# A minibinder along the edge of a tetraphosphatase

The starting design was a 66-residue minibinder that laid a proline-rich loop and part of its sheet against an asymmetrical bis(5'-nucleosyl)-tetraphosphatase from unclassified Candidatus Saccharibacteria. All structures and binding outcomes here were computed rather than measured.

Target: MEAVFDYSYGVIPLWQETEHPQILLVQHNAGHWSFPKGHPEAGETPVQTAKRELEEETGVVNVTLQETPSFKQQYTFSRNGALHHKTVTYFPAWLRDRGVSVDPEEICQHRWARPQQARELLRFQGQSNPALEAFLSWWYGASAGNTT

Starting binder: LLKGIVSKADVEAAFKPSELKEDPAPPEPGDTPVYSVPYETPEGEPVKLIFAPNEDGKLELLFIEN

Predicted structure:
Amino acid sequence: MEAVFDYSYGVIPLWQETEHPQILLVQHNAGHWSFPKGHPEAGETPVQTAKRELEEETGVVNVTLQETPSFKQQYTFSRNGALHHKTVTYFPAWLRDRGVSVDPEEICQHRWARPQQARELLRFQGQSNPALEAFLSWWYGASAGNTT
Amino acid sequence: LLKGIVSKADVEAAFKPSELKEDPAPPEPGDTPVYSVPYETPEGEPVKLIFAPNEDGKLELLFIEN
Repeated sequence: MEAVFDYSYGVIPLWQETEHPQILLVQHNAGHWSFPKGHPEAGETPVQTAKRELEEETGVVNVTLQETPSFKQQYTFSRNGALHHKTVTYFPAWLRDRGVSVDPEEICQHRWARPQQARELLRFQGQSNPALEAFLSWWYGASAGNTT
Repeated sequence: LLKGIVSKADVEAAFKPSELKEDPAPPEPGDTPVYSVPYETPEGEPVKLIFAPNEDGKLELLFIEN
């Protein structure tokens, strides 16, 4: 039996000038786009991991992070003959400025994306990113929900 | 772990590659997608058979999940 439970943590980095969010995405040297994320180091909480990975990949440190709600992406893959069940948890994070300095060892570029562009960049093998869609549902529900 | 699981060869003979569902693949380099199919053991237990490509590129049973 070789199933591995694999946990990563990241952020949905946000900038807002209008009713629509701008979302910071990174492109890995392998070519795919993602939110900043990574694996915990020994002794880290999920929030500590998410903030550290944001800084490592993008240089961003000055954020206000929300632990609740969080948004998840789950998928299964094979690595070295073992089944991996991966869960990535993303926290919304409000940036205090837009300055970004990516780590070129991992990241070849970054993008501040509006929602439709984020959908396009994060689509993989024809599938929507479920963490992005849950985040956008939350964003527009919260923005619209004050007219009871 | 699971009683009544058939041999690897029997599973490969029973399922055509077109009948296997590809799980959503990770974008990470070096990871490979897996393929799954629901299956009922001879004892009637429902399981999910999970396949991955071997070194020759053929689908091989990797894991059986309840």

In the binder's loop, P24 rested on target Q127, P26 on Y75, P27 on H32 and F124, and P29 on A30. Binder E28 and D31 formed salt bridges with target K37 and R79, while binder T32 paired backbones with target S78. Binder V34, I50, L62 and F63 gathered around target L83, and binder E65 hydrogen-bonded to target H85.

## The sheet at target L83 and the neighboring loop

With D23E and F63N included, the binder was predicted to outbind the starting design by a wide margin. Binder F63 had covered target M1, A3 and L83, whereas the smaller N63 kept only L83. Binder E23 grazed target T76 as before and now also Q125. These contacts did not explain so large a gain, but both swaps were carried forward.

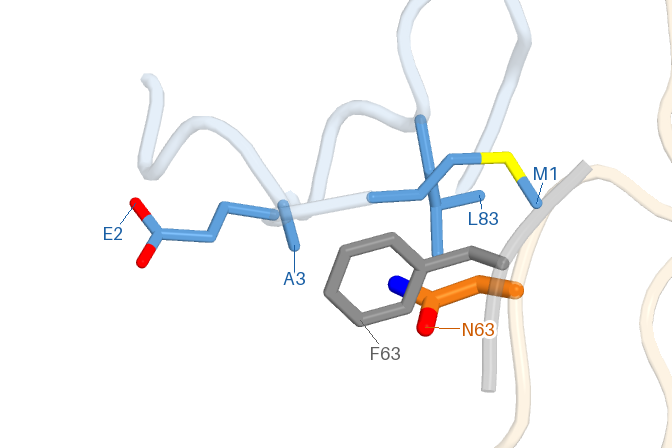
Binder F63N beside target M1, E2, A3 and L83, with the old side chain gray, the new one orange and target residues blue. Dashes in these pictures mark polar contacts in a single prediction; the text goes by what most predictions agree on, which may be fewer bonds.

Calculations indicated that adding P29D, D31E and T32H favored complex formation, making this the running best. Binder E31 stayed on target F77, traded the R79 salt bridge for one with K86, and gained packing and a hydrogen bond with Y75. Binder H32 kept the backbone bond to target S78, while binder D29 made only glancing contacts. Glutamate's longer reach may have helped, though it was not tested alone.

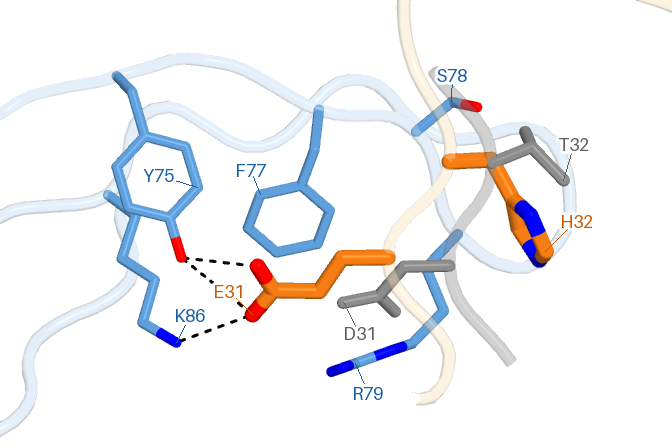
Binder D31E and T32H beside target Y75, F77, S78, R79 and K86.

Carrying E22Q and N63L, the binder was predicted to be far weaker than the running best. Binder Q22 still bonded to target Q125, and L63 stayed on target L83 but lacked the hydrogen bond N63 had by then formed with the target's M1 backbone. Binder A25, P26 and E31 also lost interactions with target Q125, F124 and Y75, respectively, suggesting a disturbed loop.

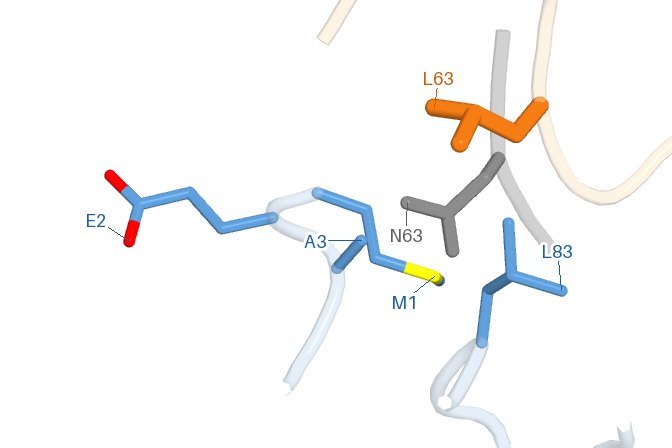
Binder N63L beside target M1, E2, A3 and L83.

With E23S and E28R, recognition of the target was expected to deteriorate sharply. No reliable binding arrangement emerged. Binder E23 had only brushed the target, but E28 had paired with target K37, so placing arginine near that lysine plausibly turned attraction into repulsion.

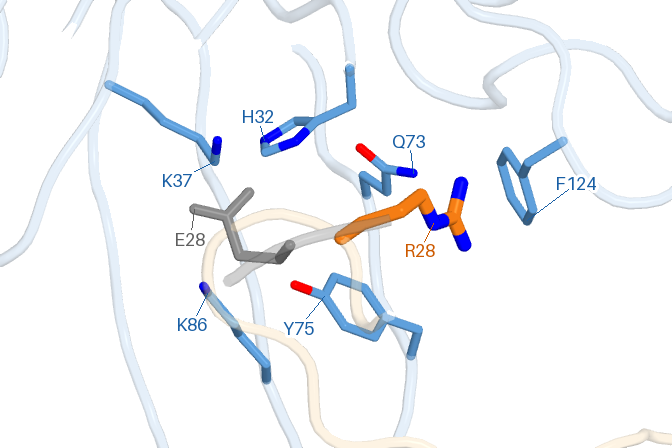
Binder E28R, overlaid on the earlier pose, near target H32, K37, Y75 and K86.

There was reason to expect that E31I and H32S made binding neither stronger nor weaker, and the running best stood. Binder I31 kept only target F77, but binder E28 picked up the interactions with target Y75 and K86, perhaps compensating. Binder S32 retained the bond to target S78, as suits a contact made through the backbone.

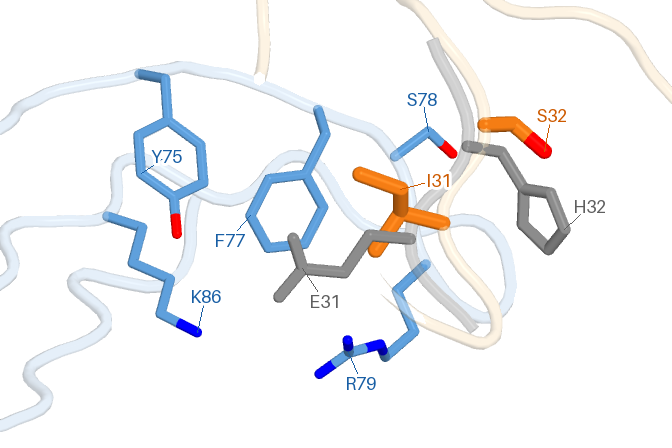
Binder E31I and H32S beside target Y75, F77, S78, R79 and K86.

## Outside the contact surface

With S7D and P17L included, the binder was predicted to outbind the running best, and both swaps were kept. Neither position touched the target steadily, before or after. Elsewhere, binder H32 settled against target S78 and binder L62 left target A82, which did not clearly explain the improvement.

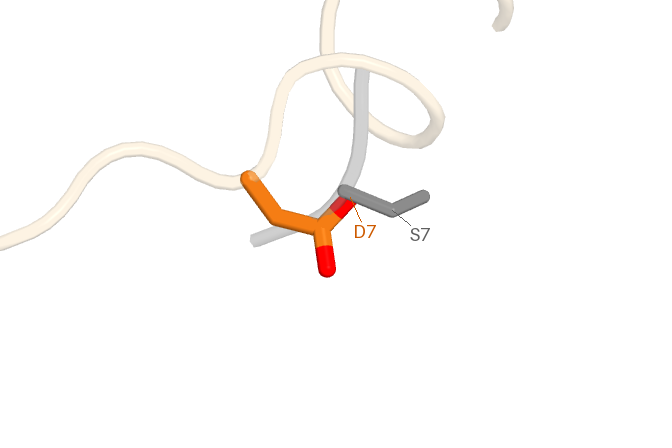
Binder S7D, with no target residue near enough to be drawn.

## The loop across target Y75 and Q125

Calculations indicated that P26S and E28T strongly disfavored complex formation. The model could not place this design with confidence. Binder P26 had lain against the aromatic rings of target Y75 and F124, and binder E28 had paired with target K37. Small hydroxyl side chains would likely replace neither the ring packing nor the charge.

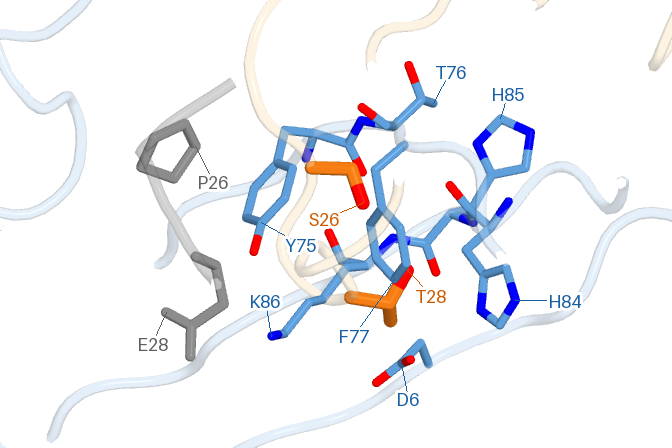
Binder P26S and E28T, overlaid on the earlier pose, with target Y75, T76, F77 and K86.

Carrying E22N and E31H, the design was probably a weaker binder than the running best, according to the model. Binder N22 merely grazed target Q125, where the longer glutamate had made a hydrogen bond. Binder H31 lay against target F77 and R79 but gave up Y75 and K86. Binder E28 again took over those partners, so the loss at position 22 may have mattered.

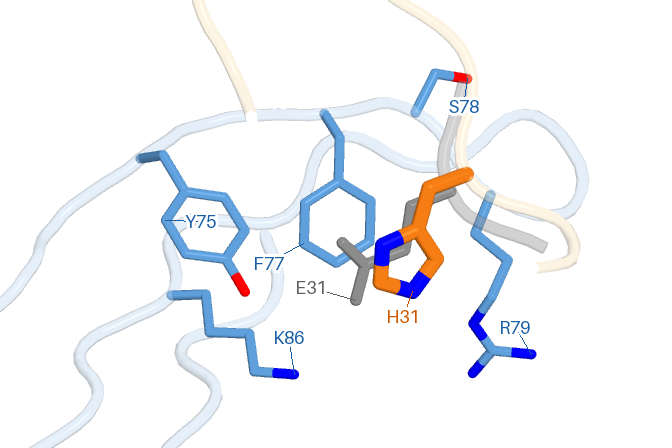
Binder E31H beside target Y75, F77, S78, R79 and K86.

Once E23R and I64Q were made, predicted recognition fell steeply, and the binding geometry was uncertain. Binder E23 had skimmed target T76 and Q125, while binder I64 had rested on target M1. Either the charge reversal or the loss of a nonpolar partner for methionine could have been responsible.

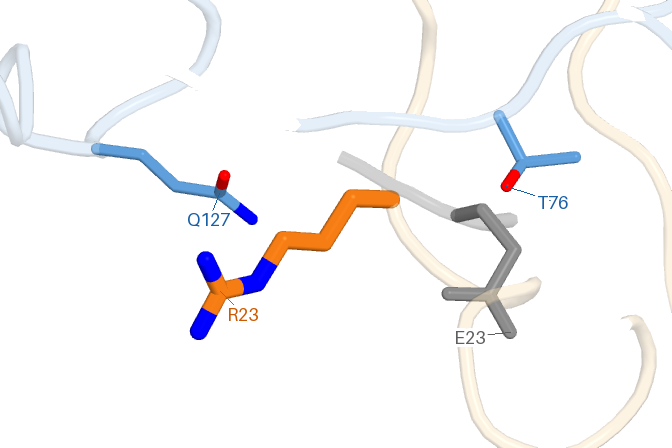
Binder E23R near target T76 and Q127.

## Around target L83 and H85

There was reason to expect that V34A and E65V made binding much weaker. The design yielded no dependable pose. Binder V34 had nestled among target T76, F77, S78 and L83, a space alanine would fill less well. Valine at binder position 65 could not supply glutamate's side-chain hydrogen bond to target H85, so both swaps may have hurt.

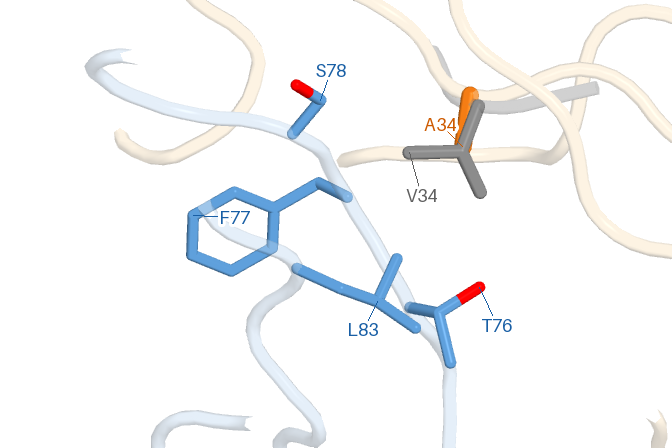
Binder V34A beside target T76, F77, S78 and L83.

With L17P, P26D and N63Y included, the binder was predicted to fall far short of the running best. Its placement was unresolved. L17P reversed an earlier swap away from the interface, P26D put a charge where proline had met target Y75 and F124, and N63Y restored aromatic bulk beside target L83. Their separate costs remained unknown.

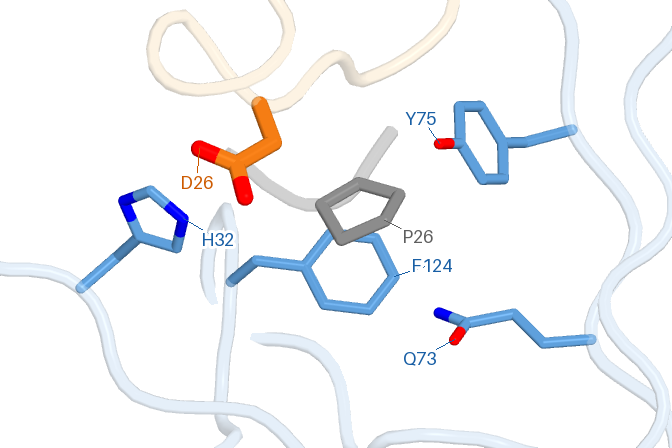
Binder P26D, overlaid on the earlier pose, near target H32, Q73, Y75 and F124.

## Along the target strand from Y75 to S78

Calculations indicated that E23P, A25S and E31Q heavily disfavored complex formation, leaving no trustworthy contacts to inspect. Binder A25 had touched target Y75 and bonded through its backbone to Q125, while binder E31 had paired with target K86. Glutamine removed that charge, and proline at the lightly contacting position 23 may have constrained the loop.

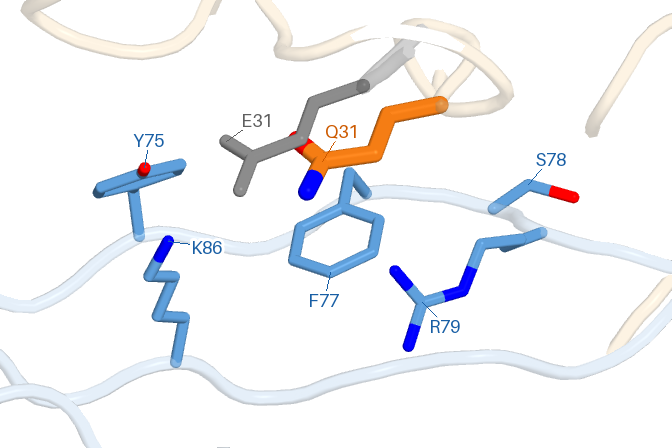
Binder E31Q beside target Y75, F77, S78, R79 and K86.

Carrying E23D and A25Q, the binder was modeled as much weaker than the running best. Binder D23 actually gained packing on target Y75 and hydrogen bonds to T76. However, binder Q25 kept target Y75 but lost the backbone bond to Q125, and binder P26 and P27 came off target Y75 and H32. The new contacts seemingly came at the expense of the loop's wider fit.

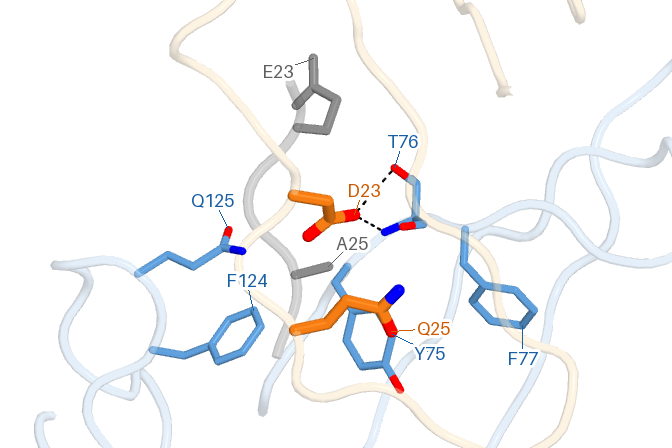
Binder A25Q and E23D beside target Y75, T76, F77, F124 and Q125.

With E22F, E31L and E65R, recognition was expected to worsen greatly, and no convincing complex emerged. The binder's glutamates had hydrogen-bonded to target Q125, Y75 and H85, respectively, with E31 also bridging to target K86. None of the replacement side chains could accept such bonds, a plausible reason for the drop.

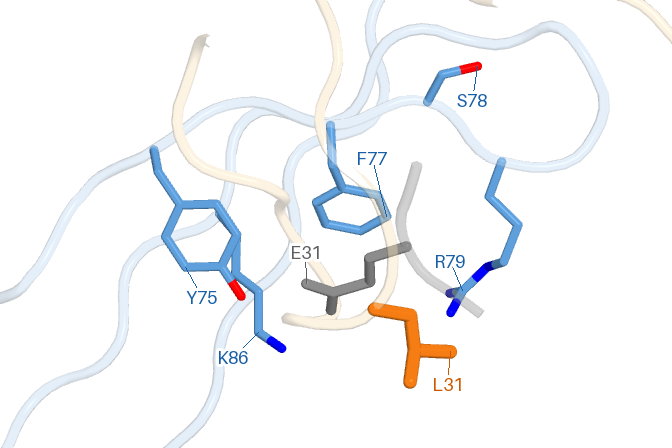
Binder E31L, overlaid on the earlier pose, near target Y75, F77, R79 and K86.

There was reason to expect far weaker binding from E22L, A25T and E31D. Binder T25 kept its backbone bond to target Q125 and added a bond to the T76 backbone, but left Y75. Binder L22 and D31 lost all steady contact. Because the pose shifted, the damage could not be assigned to one swap.

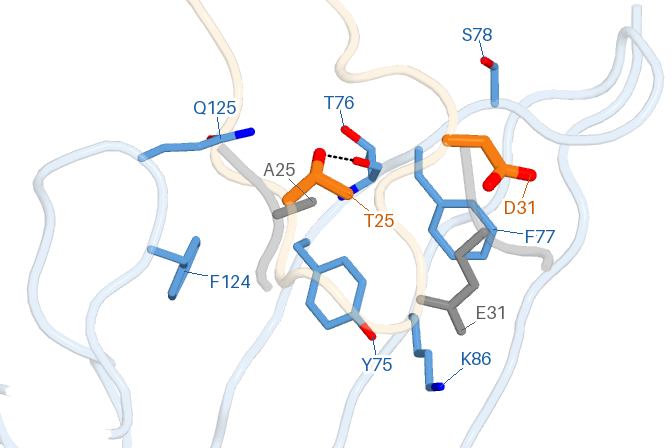
Binder A25T and E31D beside target Y75, T76, F77, K86 and Q125.

With P24E and E31R included, the binder was predicted to underperform the running best badly, and its position was unclear. Binder P24 had leaned on target Q127, and binder E31 had paired with target K86. Removing proline may have loosened the loop, while arginine would have faced the positive charges of target R79 and K86.

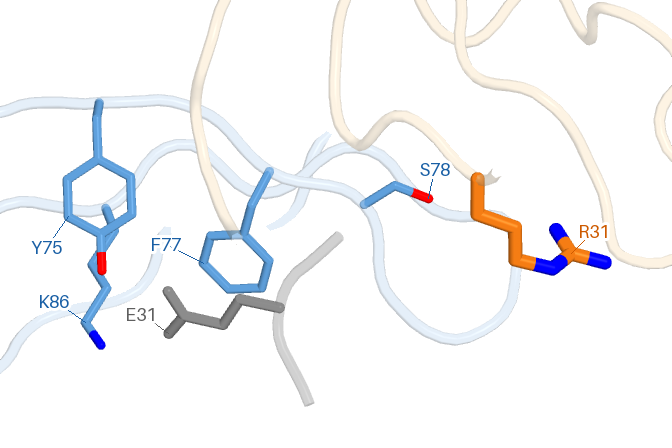
Binder E31R, overlaid on the earlier pose, near target Y75, F77, S78 and K86.

## The whole interface

The best design combined S7D, P17L, D23E, P29D, D31E, T32H and F63N. It had a confidently modeled interface and was predicted to bind far better than the start.

Final binder: LLKGIVDKADVEAAFKLSELKEEPAPPEDGEHPVYSVPYETPEGEPVKLIFAPNEDGKLELLNIEN

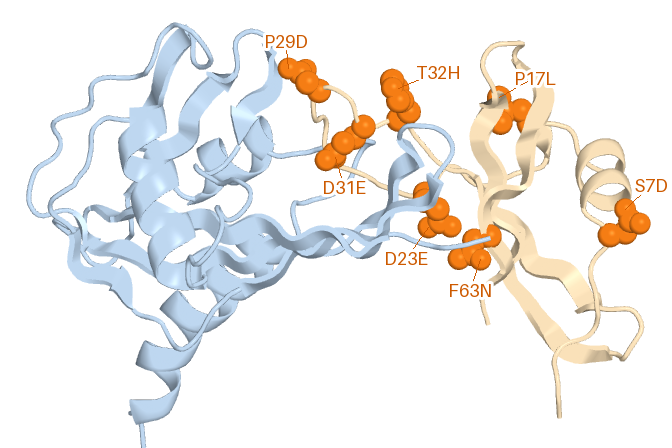
The final complex, with the target pale blue, the binder pale orange and side chains changed from the start as orange spheres.

The predictions favored a loop with compact residues, binder P24, A25, P26 and P27, fitted against target Y75, F124, Q127 and H32. Around these they favored glutamates: binder E22 for target Q125, E28 for K37, and E31 for Y75 and K86, although isoleucine at 31 was tolerated in a design where E28 covered those partners. Binder position 32 held the target's S78 backbone whether it was threonine, histidine or serine.

Around target L83, the favored arrangement was nonpolar V34, I50 and L62 on the binder, with a small polar N63 alongside, I64 on target M1 and E65 reaching target H85. Since swaps always came in groups, these preferences remained inferences. The designs to avoid, by prediction, put arginine in place of interface glutamates, enlarged binder A25, replaced P24 or P26, or trimmed V34 while removing E65.